Biochemist: The target is a bacterial DUF4258 domain-containing protein, with the sequence MARGGEYSIPDSVRDRRGHWIYLTWERWEHIFDEHPEVRDYKHHVFEAIRRGRRFQDSIRPDVYLYYQDRADLPRGNTTVVVVVRFGYNQDATENNFILTAYYVMRRRATSR

The starting nanobody, numbered sequentially along its chain, is QVQLVESGGGLVQAGDSLRLACAASGISLINGAIGWFRQAPGKEREYIARIMQIFGVTYYADSVKGRYTISRDNAKNTAYLQMNSLKPEDTANYYCAAGSISGRLRSESDYAYWGQGTQVTVSS

Structure prediction before any mutation:
Amino acid sequence: MARGGEYSIPDSVRDRRGHWIYLTWERWEHIFDEHPEVRDYKHHVFEAIRRGRRFQDSIRPDVYLYYQDRADLPRGNTTVVVVVRFGYNQDATENNFILTAYYVMRRRATSR
Amino acid sequence: QVQLVESGGGLVQAGDSLRLACAASGISLINGAIGWFRQAPGKEREYIARIMQIFGVTYYADSVKGRYTISRDNAKNTAYLQMNSLKPEDTANYYCAAGSISGRLRSESDYAYWGQGTQVTVSS
């Protein structure tokens, strides 16, 4: 199916816990502006939600980070990170969307 | 409540080393970020270093790169700033701050909780 402005289906993915998480065009443009390295790799973003590990942000309890280590990332990066806001609409339906995504070079924590 | 407490500041001579500690209570640092800032007399507060705890990803400002090393001890809920080859221009009040790893972590506004500061004075 072709994707364009007049026939555009919001991209969404289901995580391991059964939550639907969507990506709007506006949020994808934000990701391009802030993190252009992910431009051609939207599938890395969805795979990190689909199969990656997740943790709750320590400051913002409605925010979760999904991450997945990958060998095929550009510029020596090791890990895809996808930031998701979990919430509800006024009618109490779920409203979970991708805030941003980027790559990092992951390092192990030191005990010192 | 959330509390950050810096320690390890003091008076040292140029060329010396110091290690600052930032101990947190009321929040777990493993799912967040710790930033280090400093404010020299008469100057704006400067963002100098940060670590994203779970990923181990660091940032250093050019003014301290190569001389300062940030580390952490997740079991003690503590971050450290090792400062080597200190110069008089490193004299400042040093602050640690805790922020969301969902933020850009590039400025003061990205950090929600702050310590009281610890003074570092480097004499020539």

Structural biologist: All the structures and effects on binding we discuss are computed, not measured.

Biochemist: With that nanobody as the template, is the Ser100Asn/Ala112Gly variant predicted to bind more tightly or more loosely?

Structural biologist: Far more loosely. In the template's CDR3, Ser100 hydrogen-bonds to target Asp57 and rests against target Ile59 and Arg60, while Ala112 only grazes that Ile59. The variant has no reliable docked position. Asparagine may fit serine's niche poorly, or glycine may loosen the loop.

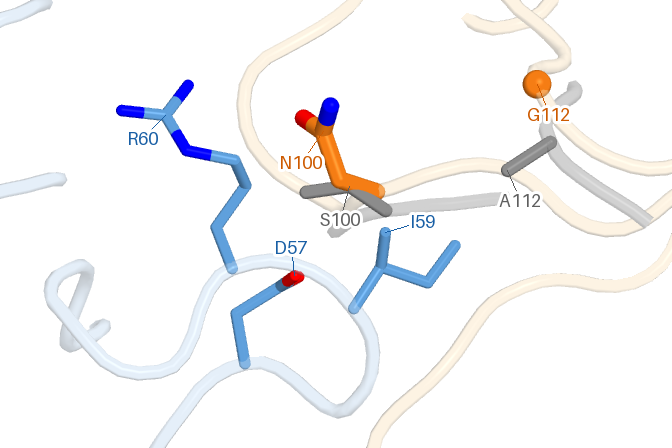
Ser100Asn/Ala112Gly beside target Asp57, Ile59 and Arg60, with old side chains gray, new ones orange and target residues blue. In every panel, a dashed line is a polar contact in that particular model; the text counts only contacts that most of the models share.

Biochemist: Suppose someone swaps in Asn31Asp/Phe55Tyr. Would you expect an upgrade?

Structural biologist: No, a large predicted downgrade, with no convincing complex. CDR1's Asn31 normally hydrogen-bonds to target Gln56 and Ser58. CDR2's Phe55 lies against the target's own Phe55, plus its Tyr67, Val81, Val104 and Arg106. Aspartate cannot donate asparagine's side-chain hydrogen bonds, and tyrosine brings a hydroxyl to a largely greasy patch. Either could be responsible.

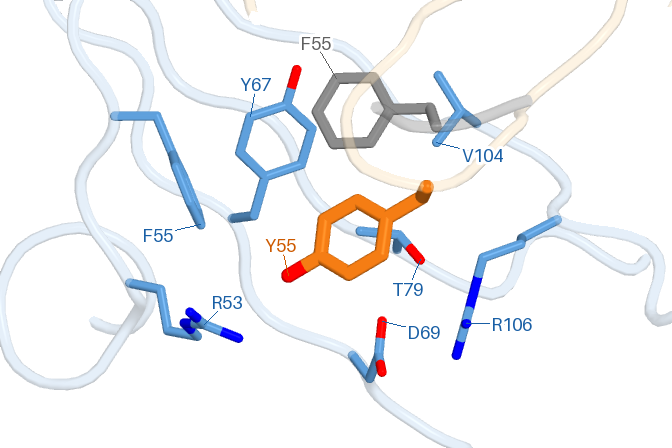
Phe55Tyr with target Phe55, Tyr67, Val104 and Arg106.

Biochemist: Is Asn31Lys/Ser102Lys an upgrade over the template?

Structural biologist: It's a steep downgrade in predicted binding, and the binder finds no settled position. Besides replacing Asn31, it changes CDR3's Ser102, which lightly touches target Asp57, Arg60, Val63, Leu65 and Val83. A long, charged lysine plausibly suits neither spot.

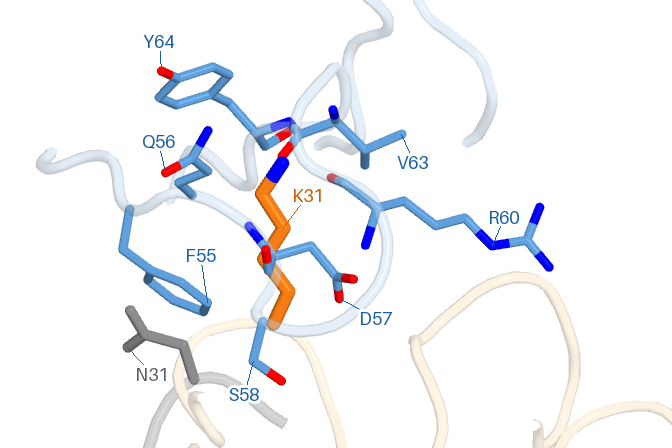
Asn31Lys laid onto the template's pose, near target Phe55, Gln56, Asp57 and Ser58.

Biochemist: Does Asn31Leu/Gly32His improve modelled binding?

Structural biologist: No, it's modelled to bind much worse, without a trustworthy pose. Both CDR1 residues lie by target Ser58, though Gly32 only brushes it. Leucine gives up asparagine's polar group and histidine adds a whole ring, so I suspect lost hydrogen bonding, crowding or both.

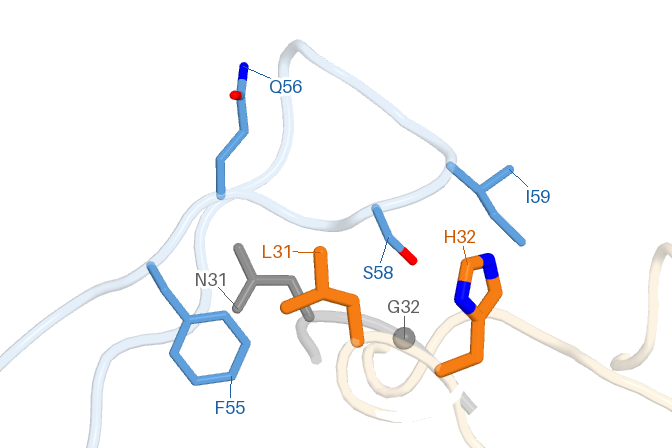
Asn31Leu/Gly32His with target Phe55, Gln56, Ser58 and Ile59.

Biochemist: With Gly56Ser/Ser100Arg, is the binder expected to become less sticky?

Structural biologist: Yes, far less, and its placement becomes uncertain. CDR2's Gly56 only skims target Arg107. Arginine at binder position 100 might pair with target Asp57, but it also puts bulk and positive charge beside target Arg60. That is my suspect, although the swaps aren't separated.

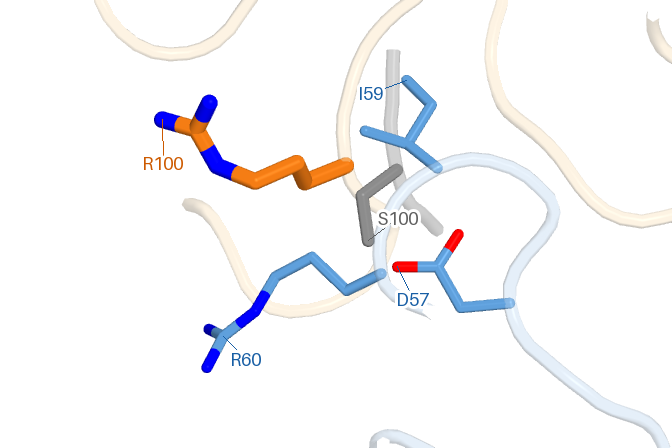
Ser100Arg with target Asp57, Ile59 and Arg60.

Biochemist: How does Ile30Ser change predicted affinity?

Structural biologist: It probably leaves it unchanged. Neither side chain at this CDR1 position touches the target consistently, which would explain the tolerance. Binder Ile101 picks up packing against target Asp57, with no evident benefit. The template stays.

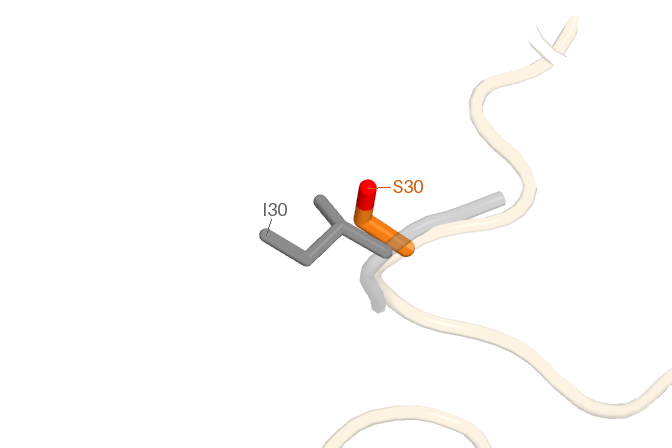
Ile30Ser, with no target residue near enough to draw.

Biochemist: Is Ser100Gly/Ile101Lys a tighter or a looser binder in the predictions?

Structural biologist: Much looser, with no dependable docking. In the template, CDR3's Ile101 packs against target Phe55 and Leu65, and its backbone hydrogen-bonds to target Asp57. Lysine would bring charge to that hydrophobic surface, while glycine removes the hydroxyl of binder Ser100. Both changes could hurt.

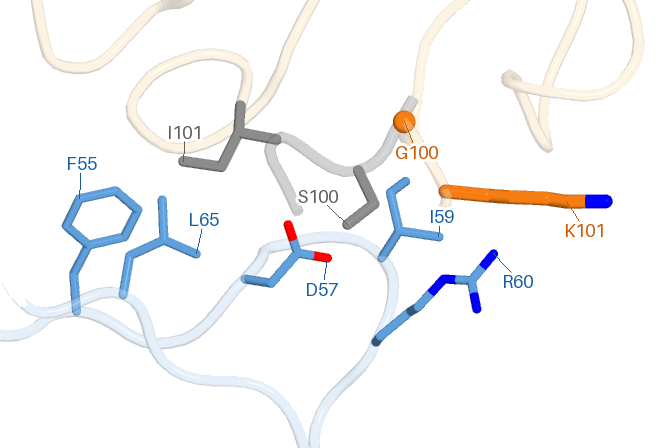
Ser100Gly/Ile101Lys laid onto the template's pose, with target Phe55, Asp57, Ile59, Arg60 and Leu65.

Biochemist: Say we swap in Ile54Gly/Ser102Ile. Would that be an upgrade?

Structural biologist: No, a large predicted downgrade, again without a credible complex. Glycine strips away the CDR2 side chain that leans on target Phe55. Isoleucine at binder position 102 looks chemically suited to target Val63, Leu65 and Val83, but may not fit. I can't divide the blame.

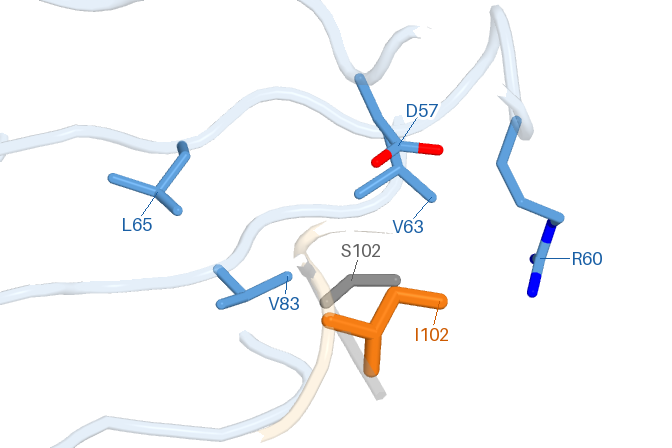
Ser102Ile with target Asp57, Arg60, Val63, Leu65 and Val83.

Biochemist: Is Ser102Arg alone an upgrade?

Structural biologist: It's a severe predicted downgrade, and this single swap is enough to lose a reliable pose. Arginine would have to fit among those hydrophobic residues and beside target Arg60. Since the variants with lysine and isoleucine here also fare badly, limited room is the simplest inference.

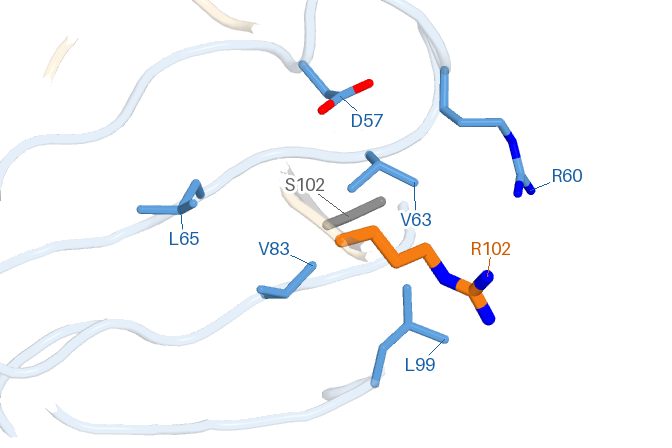
Ser102Arg with target Asp57, Arg60, Val63, Leu65, Val83 and Leu99.

Biochemist: Does Thr58Trp make the binder bind better?

Structural biologist: No, it's predicted to bind worse. CDR2's Thr58 has no lasting contact, whereas tryptophan reaches target Arg107, and binder Ser102 settles against target Val83. But binder Asn31 loses its backbone-to-backbone hydrogen bond with target Ser58. The new ring may shift the binder at the expense of a more useful interaction.

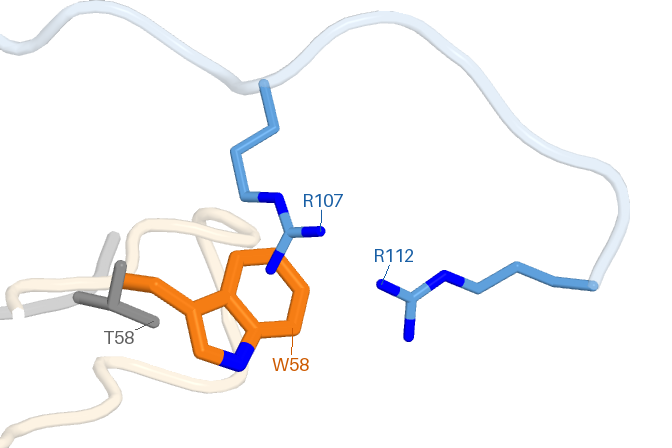
Thr58Trp with target Arg107 and Arg112.

Biochemist: Would you expect Ile27Phe/Asn31Ser to make it less sticky?

Structural biologist: No, it's predicted to be about equally sticky, so the template stays. In CDR1, Phe27 packs against target Ser58 and Ile59, which isoleucine hardly reaches. Ser31 still touches target Phe55 but lacks asparagine's hydrogen bonds. In CDR3, Ile101 loses its bond to target Asp57, while Ser102 gains contact with target Val83 and Arg104 engages target Glu34 further. Gains and losses seem to cancel.

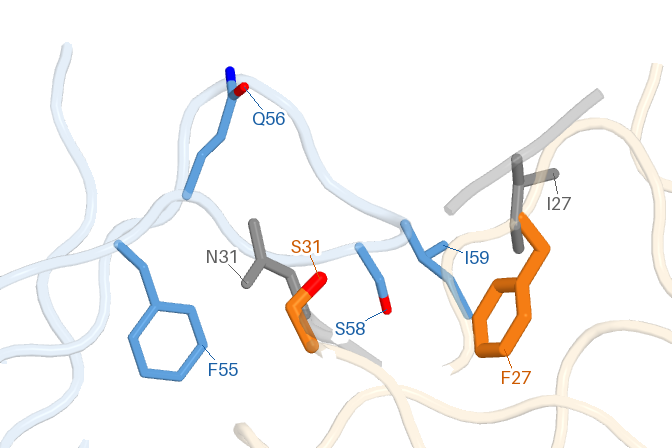
Ile27Phe/Asn31Ser with target Phe55, Gln56, Ser58 and Ile59.

Biochemist: What does Gly99Leu do to predicted affinity?

Structural biologist: It probably lowers it sharply, and no clear binding position emerges. Gly99 in CDR3 only grazes target Ile59, so its contacts explain little. Leucine may lack room, or the loop may need a backbone shape that glycine adopts more easily.

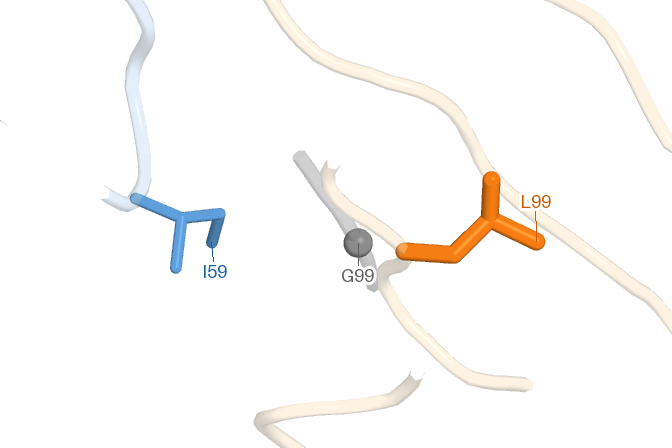
Gly99Leu laid onto the template's pose, beside target Ile59.

Biochemist: Relative to the template, is Phe55His/Thr58Ser tighter or looser?

Structural biologist: Far looser by prediction, with no secure pose. Binder Thr58 has no regular contact to lose, so suspicion falls on position 55, though neither swap is isolated. Histidine is more polar than phenylalanine and may suit target Tyr67, Val81 and Val104 poorly. The earlier tyrosine variant fits that reading.

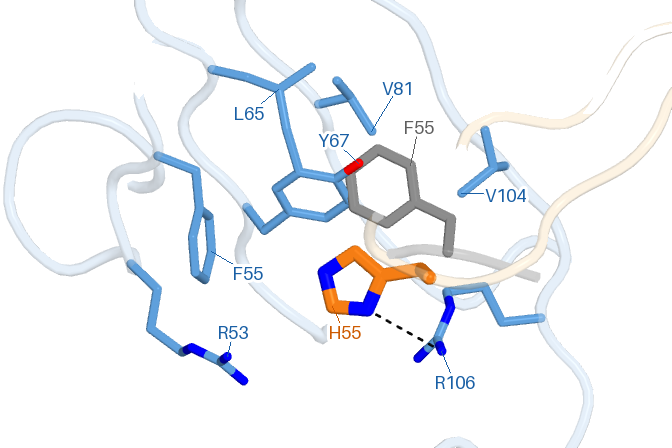
Phe55His with target Phe55, Tyr67, Val81, Val104 and Arg106.

Biochemist: Suppose the swaps are Gly99Arg/Ile101Asp. An upgrade?

Structural biologist: No, a large predicted downgrade, and the docking becomes unreliable. Arginine adds bulk where leucine already fares badly. Aspartate replaces the binder's hydrophobic contact with target Phe55 and Leu65, and brings negative charge near target Asp57. Either might suffice.

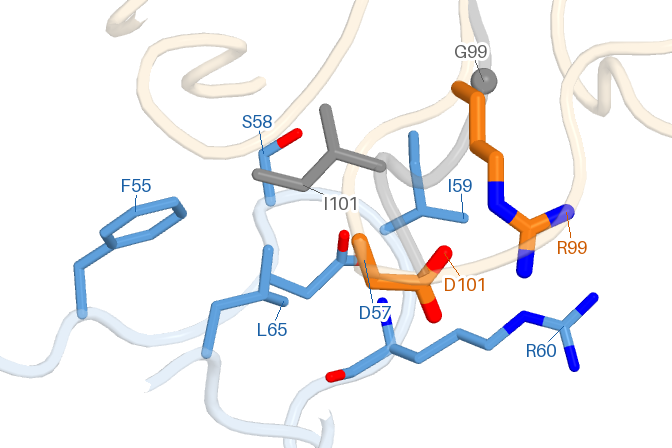
Gly99Arg/Ile101Asp laid onto the template's pose, with target Phe55, Asp57, Ile59 and Leu65.

Biochemist: Is Gly32Ala an upgrade over the template?

Structural biologist: Yes, it's a predicted upgrade and becomes the new template. Alanine touches target Ser58 only lightly, just as glycine does, but binder Ser102 gains a backbone hydrogen bond to target Asp57. The local contacts don't explain the gain. Perhaps a methyl group steadies CDR1 and helps seat neighbouring CDR3.

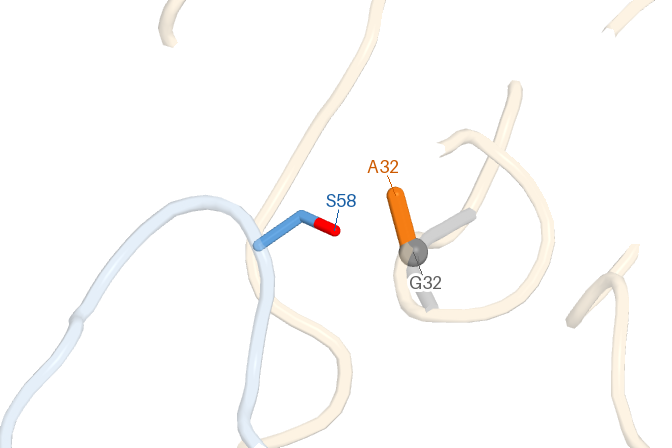
Gly32Ala beside target Ser58.

Biochemist: On that template, does Arg104Lys improve binding?

Structural biologist: No, predicted binding stays about the same, so we keep arginine. In this template, either residue at CDR3 position 104 makes only glancing contact with target Glu34. The binder's Arg106 loses a salt bridge to that glutamate at little apparent cost, suggesting this pairing is secondary.

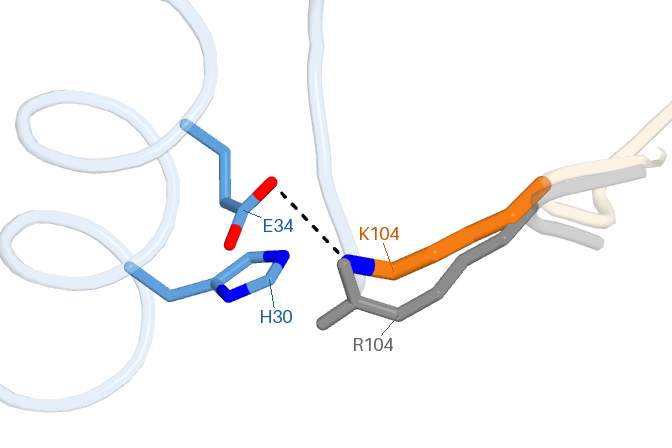
Arg104Lys with target His30 and Glu34.

Biochemist: With Asn31Gly/Gln53Pro, does the binder become less sticky?

Structural biologist: No, it's predicted to be stickier, and both swaps join the template. Gly31 gives up asparagine's packing and its bond to target Gln56, yet keeps the backbone hydrogen bond with target Ser58. CDR2 position 53 has no steady contact before or after.

The packing also shifts. Binder Ala32 now meets target Ile59. Binder Phe55 and Ile101 leave target Phe55 and gain target Thr79 and Val83, respectively, and binder Phe55 loses a backbone bond to target Arg107. Glycine may allow closer seating, or proline may stiffen CDR2, but neither can be credited alone.

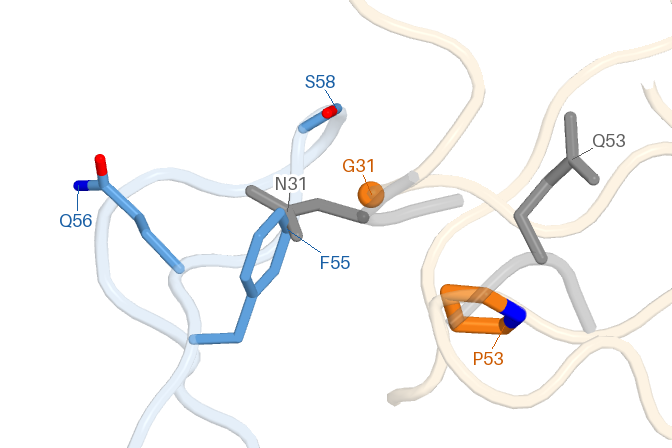
Asn31Gly/Gln53Pro with target Phe55, Gln56 and Ser58.

Biochemist: How does Ala32Met change affinity?

Structural biologist: It's predicted to lower it greatly. Methionine still packs against target Ile59, binder Ile101 adds contacts with target Asp57 and Val63, and binder Arg104 adds one with target Glu34. So the contacts don't account for the drop. Given the earlier histidine variant, I infer that a large residue here strains the fit.

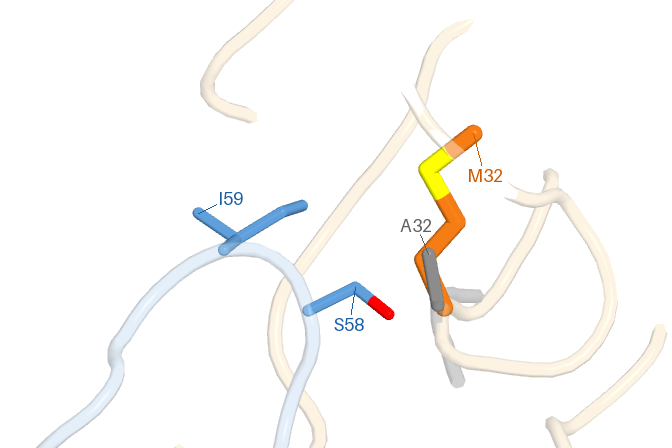
Ala32Met with target Ser58 and Ile59.

Biochemist: Which design is best overall?

Structural biologist: The one carrying Asn31Gly/Gly32Ala/Gln53Pro. It's predicted to bind far better than the start, with moderate confidence in the interface. Its sequence is QVQLVESGGGLVQAGDSLRLACAASGISLIGAAIGWFRQAPGKEREYIARIMPIFGVTYYADSVKGRYTISRDNAKNTAYLQMNSLKPEDTANYYCAAGSISGRLRSESDYAYWGQGTQVTVSS

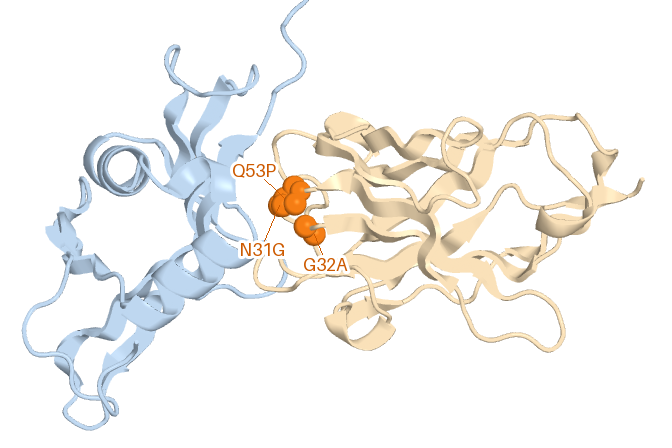
The whole final complex, with the target pale blue, the binder pale orange and side chains that differ from the start as orange spheres.

Biochemist: What does this target want from a binder?

Structural biologist: The predictions favor hydrophobic side chains over its strands. Binder Phe55 covers target Tyr67, Thr79, Val81 and Val104, binder Ile54 meets target Phe55 and Leu65, and binder Ile101 meets target Leu65 and Val83. Against the target loop from Asp57 to Arg60, they favor small residues and backbone hydrogen bonds: Gly31, Ala32, Gly99, Ser100 and Ser102 on the binder. At binder position 104, near target Glu34, arginine and lysine look interchangeable.

They disfavor bulk at binder positions 32, 99 and 102, and tryptophan at 58. Polar rings at 55, charges at 31 or 101, and replacing Ser100 also look risky, though that evidence comes only from paired swaps. Extra contacts alone don't guarantee better predicted binding.